User: The target is an ASCH domain-containing protein from an unclassified Sphingomonas: MKRIGLKSAYFPLVANGQKRSTIRAGAKTDLVGPAMLVAGSQSIAIAISEVVVKPYAALTEDDARLDGFASLAELIAALESFYPYLGPADPVSILHFEPMEITR

The starting antibody Fv, with heavy (HC) and light (LC) chains each numbered sequentially, is: VH: EVQLVQSGAEVKKPGASVKVSCKASGFGFTSSYMHWVRQRPGQGLEWIGWIDSYSRETMFDPKFQGKARITVDASISTAYLELSRLRSDDTAVYYCSRRAGKYWGQGTLVTVSS VL: AVVMTQTPLSLPVTLGQPASISCKSSQSLLRSDGSTRLNWFQQRPGQSPKRLIYLVSMRSSGVPDRFSGSGSGTDFTLKISRVEAEDLGVYYCWQYSLDPSTFGQGTKLEIK

The two are predicted to dock like this:
Amino acid sequence: MKRIGLKSAYFPLVANGQKRSTIRAGAKTDLVGPAMLVAGSQSIAIAISEVVVKPYAALTEDDARLDGFASLAELIAALESFYPYLGPADPVSILHFEPMEITR
Amino acid sequence: EVQLVQSGAEVKKPGASVKVSCKASGFGFTSSYMHWVRQRPGQGLEWIGWIDSYSRETMFDPKFQGKARITVDASISTAYLELSRLRSDDTAVYYCSRRAGKYWGQGTLVTVSS
Amino acid sequence: AVVMTQTPLSLPVTLGQPASISCKSSQSLLRSDGSTRLNWFQQRPGQSPKRLIYLVSMRSSGVPDRFSGSGSGTDFTLKISRVEAEDLGVYYCWQYSLDPSTFGQGTKLEIK
């Protein structure tokens, strides 16, 4: 199972359903499947159901809301802190996920 | 809540074209694929193709290549399926779907008869 | 294109009894990234399809736990542990591991 880092401040947003995507630098098209979001000692099992790639400059207000931010400006501020050298034409990957309910 | 609302039923003559719309409400239109699926009367589901709502890249089942076109207008969160040179066996309900089948439109009946 | 073969095509059941539906692909659905993109849908008469299971074994939100999915490679199974009246309808498997994506023919679940 893939392990994907998550800032601890975002963990409650995943747990309550406000955050249903995570955005990563680069074109990471092969991430579909089960994963573990990890924030320090906390983790949550998710299923990444779809990955979409677009340029950093093409992120929208809708992308920010799905990612758990109130605005695009807040999303961009967070991404700049994680990826300070990311240019506007550089690709980002939007990993759409759902809570994991594995069947028996 | 995400909803996909499709345009109303259409009646067409053979040889005509039709354009079905699928409007997404809620979040994330430009961050997902849109799939189109048809279902002929009494038959199963047939995949037509997808569009990447951002890049506009498309992929089709070979039997729809050259017959179907898929487009988007991101400003109104709407995808379109256009079918050309309609035949009577194109009579079907046409569905849009997003998020790997998590969301489905209500379907649009297209009837092709002379 | 990948052919998805469902068996049986018609499945008469008694309420309260288990049901099992097979879906077999003409090619392995295992991708190089280790994912298998195989979903199960239910379609009740006059309604749009509803996703039950995605990625082989993940239950969609709001789907009862009597539904389960399993399989790998070319062989996949949907199970209903105890059939209820609302479970009647047609069930489809769908693969999107390989382009073009393809549906199985459908399995009609109906009361004996």
């Amino acid at each position: 199972m893939k392990r994907i880092g998550l800032k601890s401040a975002y963990f409650p947003l995943v747990a309550n359903g406000q955050k249903r995507s995570t955005i990563r630098a680069g074109a990471k098209t092969d991430l579909v499947g089960p994963a573990m979001l990890v924030a320090g000692s906390q983790s949550i099992a998710i299923a990444i159901s779809e990955v979409v790639v677009k340029p950093y400059a093409a992120l929208t207000e809708d992308d920010a809301r799905l990612d758990g931010f109130a605005s695009l400006a807040e999303l961009i501020a967070a991404l700049e802190s994680f990826y300070p050298y990311l240019g506007p034409a550089d690709p980002v990957s939007i990993l759409h996920f759902e809570p994991m309910e594995i069947t028996r | 809540e995400v909803q996909l609302v499709q345009s109303g039923a259409e009646v067409k003559k053979p040889g005509a074209s039709v354009k079905v719309s699928c409007k997404a409400s809620g979040f994330g239109f430009t961050s997902s694929y849109m799939h189109w699926v048809r279902q002929r009367p009494g038959q199963g589901l047939e995949w037509i193709g997808w569009i990447d709502s951002y890049s506009r890249e498309t992929m089709f089942d070979p039997k729809f290549q050259g017959k179907a076109r898929i487009t988007v207008d991101a400003s109104i969160s709407t995808a379109y399926l256009e079918l050309s040179r309609l035949r009577s066996d194109d009579t079907a309900v046409y569905y849009c779907s997003r998020r790997a089948g998590k969301y489905w439109g209500q379907g649009t009946l297209v009837t092709v008869s002379s | 294109a990948v052919v998805m073969t469902q068996t049986p095509l018609s499945l008469p059941v008694t309420l309260g009894q288990p049901a099992s539906i097979s879906c077999k692909s003409s090619q392995s659905l295992l991708r190089s990234d280790g994912s298998t993109r195989l979903n199960w849908f239910q379609q009740r008469p006059g309604q749009s399809p509803k996703r039950l299971i995605y990625l082989v074994s993940m239950r969609s939100s709001g789907v009862p736990d009597r539904f389960s999915g399993s399989g790998s490679g070319t062989d996949f199974t949907l199970k209903i542990s105890r059939v209820e009246a609302e479970d009647l309808g047609v069930y489809y498997c769908w693969q999107y591991s390989l382009d073009p994506s393809t549906f199985g023919q459908g399995t009609k679940l109906e009361i004996k």

Advisor: All structures and outcomes here are computed predictions, not laboratory measurements.

User: Does HC F27E/S31E strengthen binding?

Advisor: No, predicted binding gets much weaker, so the starting design remains the reference. There, HC Phe27 rests against target Arg65, and HC Ser31 hydrogen-bonds to target Asp63 and His96. The variant cannot be placed reliably. Glutamate near target Asp63 may be repelled, but either mutation could be responsible.

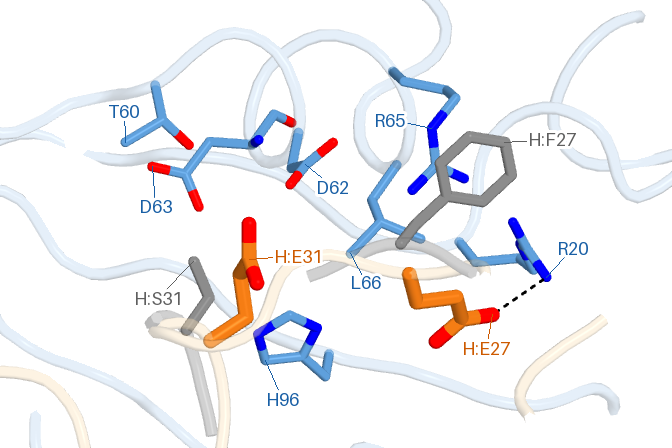
HC F27E/S31E is shown near target Asp63, Arg65 and His96, with old side chains gray, new ones orange and target residues blue. Each close-up shows one of several predicted models, with close polar atoms joined by dashes; the text goes by what most predictions agree on, which may be fewer bonds.

User: Is LC L55Y/M58L likely to hurt the interaction?

Advisor: Yes, it is predicted to hurt badly. LC Leu55 lies against target Val32 and Gly33, and LC Met58 against target Pro34, Ala47, Met100 and Ile102. No dependable complex emerges afterward; perhaps this nonpolar surface cannot accommodate the new shapes.

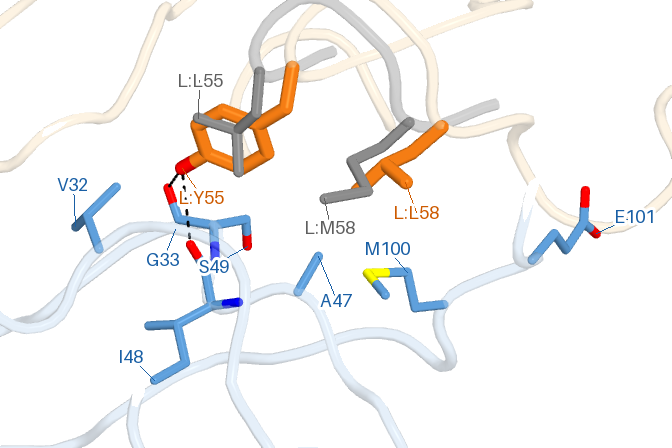
LC L55Y/M58L is shown with target Val32, Gly33, Ala47 and Met100.

User: Is binding lost with HC F27G plus LC D33N?

Advisor: No, predicted binding improves, and this becomes the reference. HC Gly27 gives up target Arg65 and only grazes Asp62. LC Asn33 stays against target Asp30 and adds hydrogen bonds to the backbone of Asp30 and Val32. LC Arg31 gains a salt bridge to target Asp30, and LC Ser35 a hydrogen bond to target Val32. Removing a negative charge beside an aspartate plausibly helps, though neither mutation is isolated.

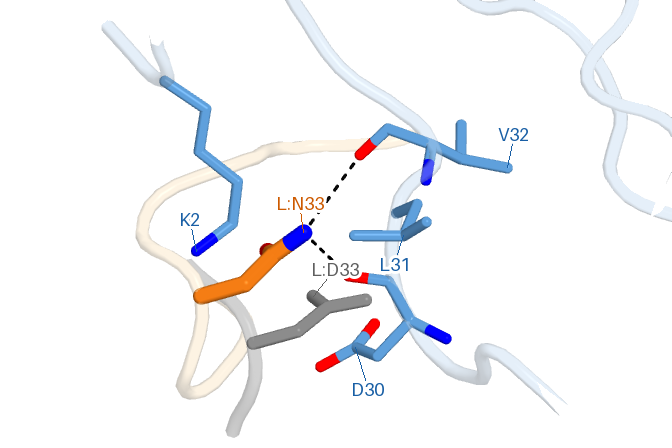
LC D33N is shown with target Asp30 and Val32.

User: How does HC A100L plus LC Y96F fare against the reference?

Advisor: It fares much worse in the prediction. Both original residues brush target Ser49, and HC Ala100 also brushes Glu50. HC Leu100 still grazes Ser49, LC Phe96 makes no lasting contact, and HC Arg99 gains a hydrogen bond to target His96. These changes do not explain the drop.

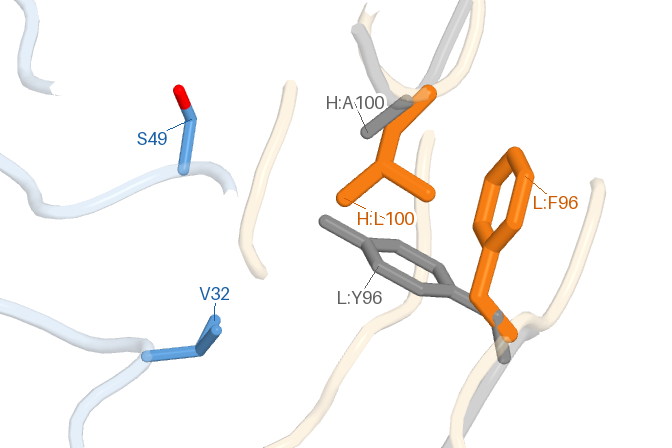
HC A100L and LC Y96F are shown with target Val32 and Ser49.

User: Does LC Y54R improve binding, or is it a liability?

Advisor: It is a major predicted liability. This framework tyrosine lies against target Ala47, Ser49 and Glu98, and with arginine the binder's placement becomes uncertain. The ring's packing apparently matters more than any attraction to that glutamate.

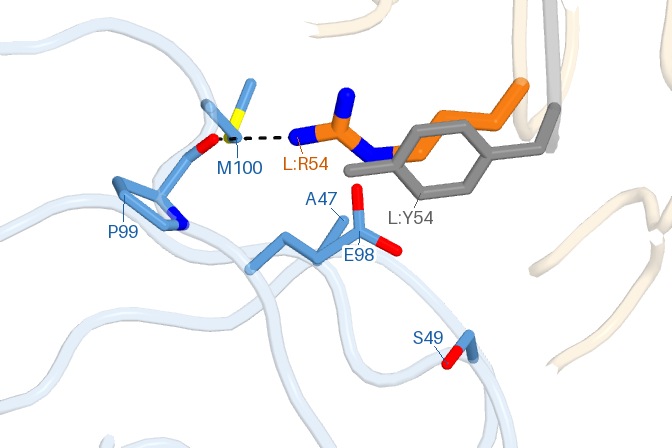
LC Y54R is shown with target Ala47, Ser49 and Glu98.

User: Does HC Y54F strengthen binding?

Advisor: No, predicted binding stays about the same, and the reference keeps tyrosine. Either ring in this CDR-H2 position sits against target Lys54, Pro55 and Ala58, suggesting the hydroxyl is dispensable.

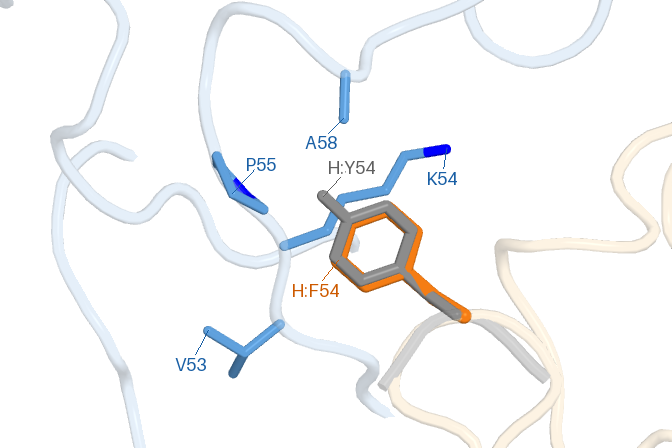
HC Y54F is shown with target Lys54, Pro55 and Ala58.

User: Is HC S32D plus LC R37G likely to hurt?

Advisor: Yes, the expected harm is large. In the reference, HC Ser32 hydrogen-bonds to target Glu50, while LC Arg37 forms a salt bridge with target Asp30 and touches Val32. The variant has no trustworthy pose, but glycine cannot replace that bridge, and aspartate would face another acid.

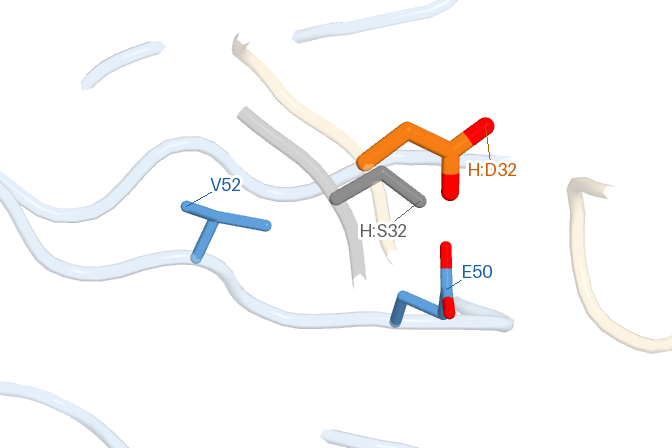
HC S32D is shown with target Glu50 and Val52.

User: Is binding lost with HC S32D alone?

Advisor: Yes, predicted binding declines sharply even with LC Arg37 intact. The hydrogen bond to target Glu50 gives way to neighboring negative charges. HC Thr30 and Ser31 lose hydrogen bonds to target Lys54 and Asp63, respectively, while HC Phe29 and Thr30 pick up target Asp62. The larger, acidic side chain probably fits poorly and shifts CDR-H1.

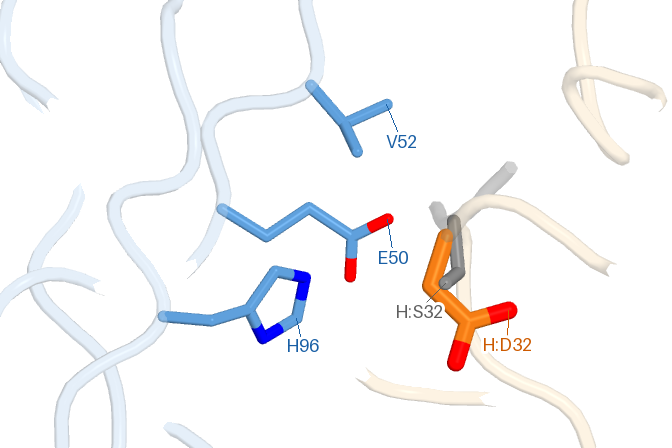
HC S32D is shown with target Glu50, Val52 and His96.

User: How does HC Y33R/Y54R fare against the reference?

Advisor: It is predicted to fare far worse. HC Tyr33 covers target Glu50 and Val52, and HC Tyr54 covers target Lys54, Pro55 and Ala58. The arginine variant finds no convincing placement. Flexible, charged side chains may substitute poorly for these rings, though the blame cannot be divided.

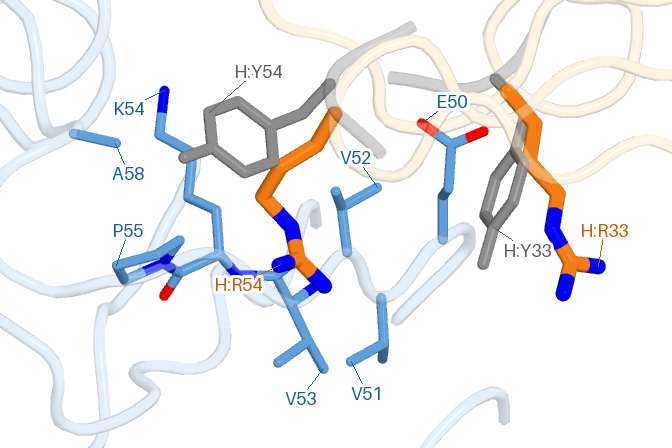
HC Y33R/Y54R is laid onto the reference pose beside target Glu50, Val52, Lys54 and Pro55.

User: Does HC S53L improve binding, or is it a liability?

Advisor: It improves predicted binding and joins the reference. Neither serine nor leucine touches the target consistently from this CDR-H2 position, so the contacts leave the gain unexplained.

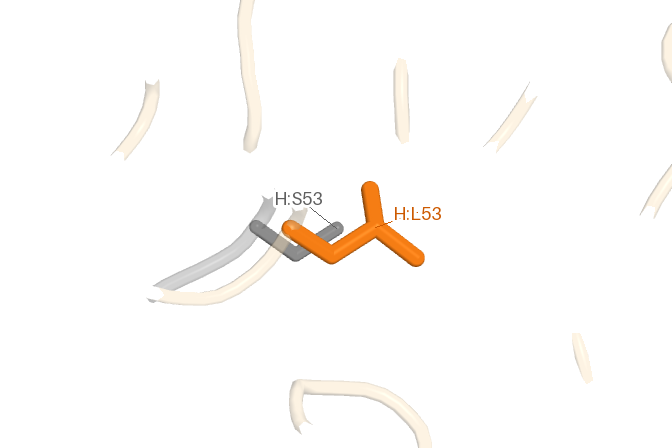
HC S53L is shown with no target residue close enough to draw.

User: Does HC G27F plus LC N33D strengthen binding?

Advisor: No, predicted binding gets much weaker. This step restores the starting residues at both positions. HC Phe27 only skims target Asp62, whereas glycine skims Asp62 and Leu66. LC Asp33 still touches target Asp30 but lacks asparagine's hydrogen bonds to Asp30 and Val32, and LC Ser35 loses its bond to target Val32. Added packing nearby seemingly cannot compensate. This fits a preference for a neutral hydrogen-bond donor, although the mutations again come together.

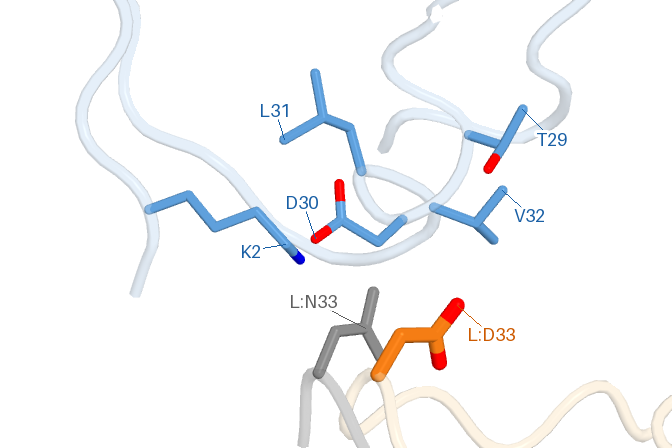
LC N33D is shown with target Asp30 and Val32.

User: Is LC S35V/M58I likely to hurt the interaction?

Advisor: No, it is predicted to help, and both mutations enter the reference. LC Val35 trades serine's hydrogen bond to the target Val32 backbone for packing against Gly33. LC Ile58 keeps target Met100 but loses Pro34. LC Asn33 sheds some hydrogen bonds, while HC Arg99 gains one to target His96. Compact, branched side chains may suit this nonpolar patch, but neither earns separate credit.

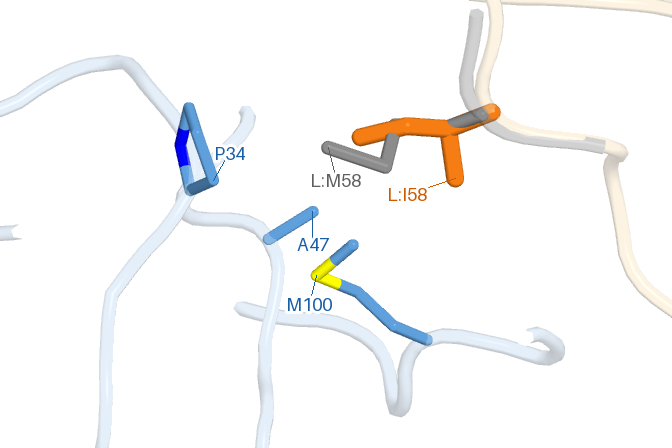
LC M58I is shown with target Pro34, Ala47 and Met100.

User: Is binding lost with HC S32E plus LC R59P?

Advisor: Yes, computed binding declines steeply. HC Glu32 leans on target His96 instead of bonding to Glu50, and LC Pro59 forfeits arginine's salt bridge to target Glu101. HC Arg99 also loses its bonds to target Glu50 and His96, and HC Thr30 its bond to target Lys54. Disruption at either site could contribute.

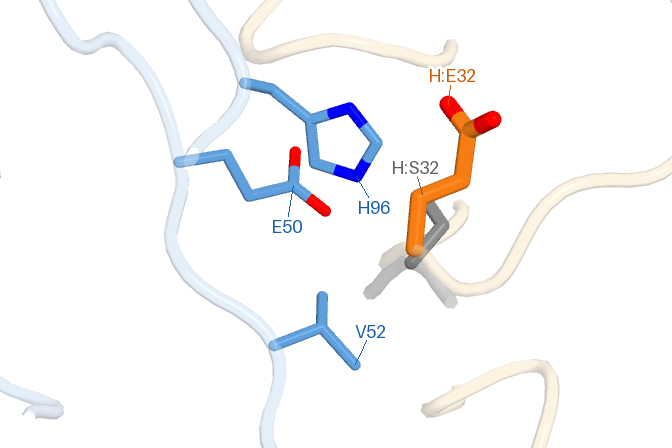
HC S32E is shown with target Glu50, Val52 and His96.

User: How does HC S32N plus LC I58D fare against the reference?

Advisor: It is expected to fare much worse. HC Ser32 bonds to target Glu50 and LC Ile58 touches target Met100, but their replacements yield no reliable complex. Asparagine may be too large, and aspartate is probably a poor partner for methionine.

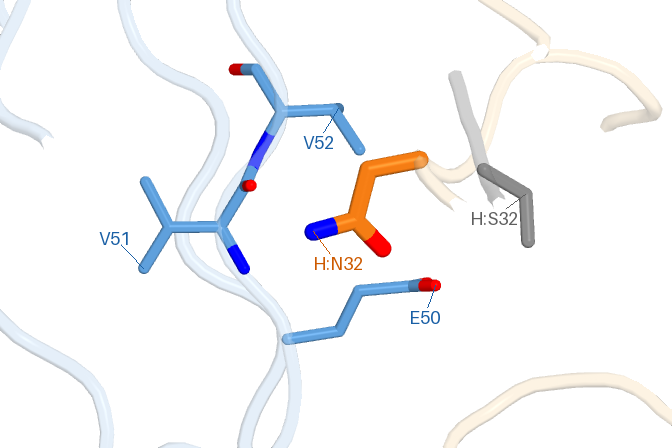
HC S32N is laid onto the reference pose beside target Glu50, Val51 and Val52.

User: Does HC S32H/Y33S improve binding, or is it a liability?

Advisor: It is a severe predicted liability. Both positions still hydrogen-bond to target Glu50, and HC His32 adds packing against Glu50 and His96. However, tyrosine's packing against target Glu50 and Val52 disappears, as do the HC Arg99 salt bridge to Glu50 and the bonds from HC Thr30 and Ser31 to target Lys54. Bonding to that glutamate is apparently not enough when the surrounding contacts break.

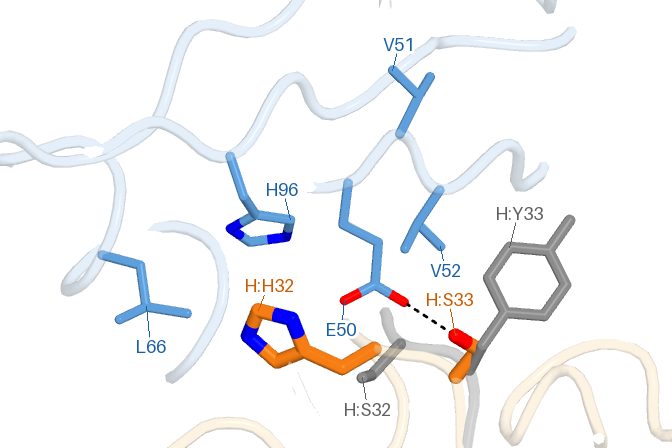
HC S32H/Y33S is shown with target Glu50, Val52 and His96.

User: Which design is best overall?

Advisor: The one carrying HC F27G/S53L and LC D33N/S35V/M58I, predicted to bind far better than the start, with a confidently modelled interface: VH: EVQLVQSGAEVKKPGASVKVSCKASGGGFTSSYMHWVRQRPGQGLEWIGWIDLYSRETMFDPKFQGKARITVDASISTAYLELSRLRSDDTAVYYCSRRAGKYWGQGTLVTVSS VL: AVVMTQTPLSLPVTLGQPASISCKSSQSLLRSNGVTRLNWFQQRPGQSPKRLIYLVSIRSSGVPDRFSGSGSGTDFTLKISRVEAEDLGVYYCWQYSLDPSTFGQGTKLEIK

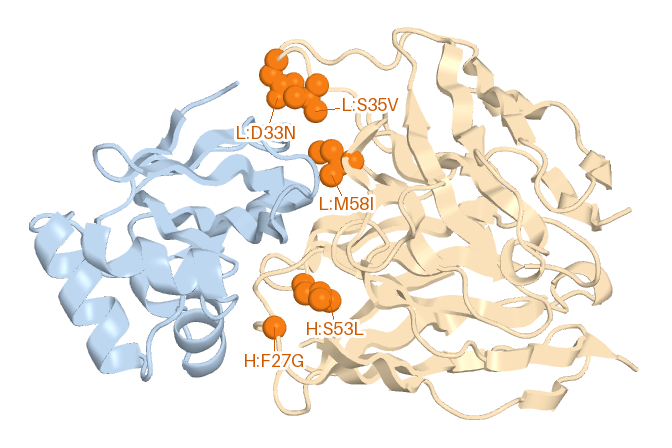
The final complex shows the target in pale blue, the binder in pale orange and side chains that differ from the start as orange spheres.

User: What does this target want from a binder?

Advisor: The predictions favor positive partners for its glutamates: HC Arg99 for target Glu50, HC Lys102 and LC Arg51 for target Glu98, and LC Arg59 for target Glu101. They also favor small hydroxyl side chains at HC 30 to 32, bonding to target Lys54, Asp63 and Glu50, and neutral LC Asn33 beside target Asp30.

For packing, they favor aromatic rings at HC 33, HC 54 and LC 54, with phenylalanine tolerated at HC 54. Aliphatic residues at LC 35, 55 and 58 meet target Gly33 and Met100, while LC Arg37 lies against target Val32. HC Leu53 helps without an evident contact.

They disfavor acids facing the target's acidic or nonpolar patches, and arginine in place of the contacting rings. Every larger replacement tried for HC Ser32 also fares poorly, although only aspartate is tested alone, and preferences drawn from paired mutations remain tentative.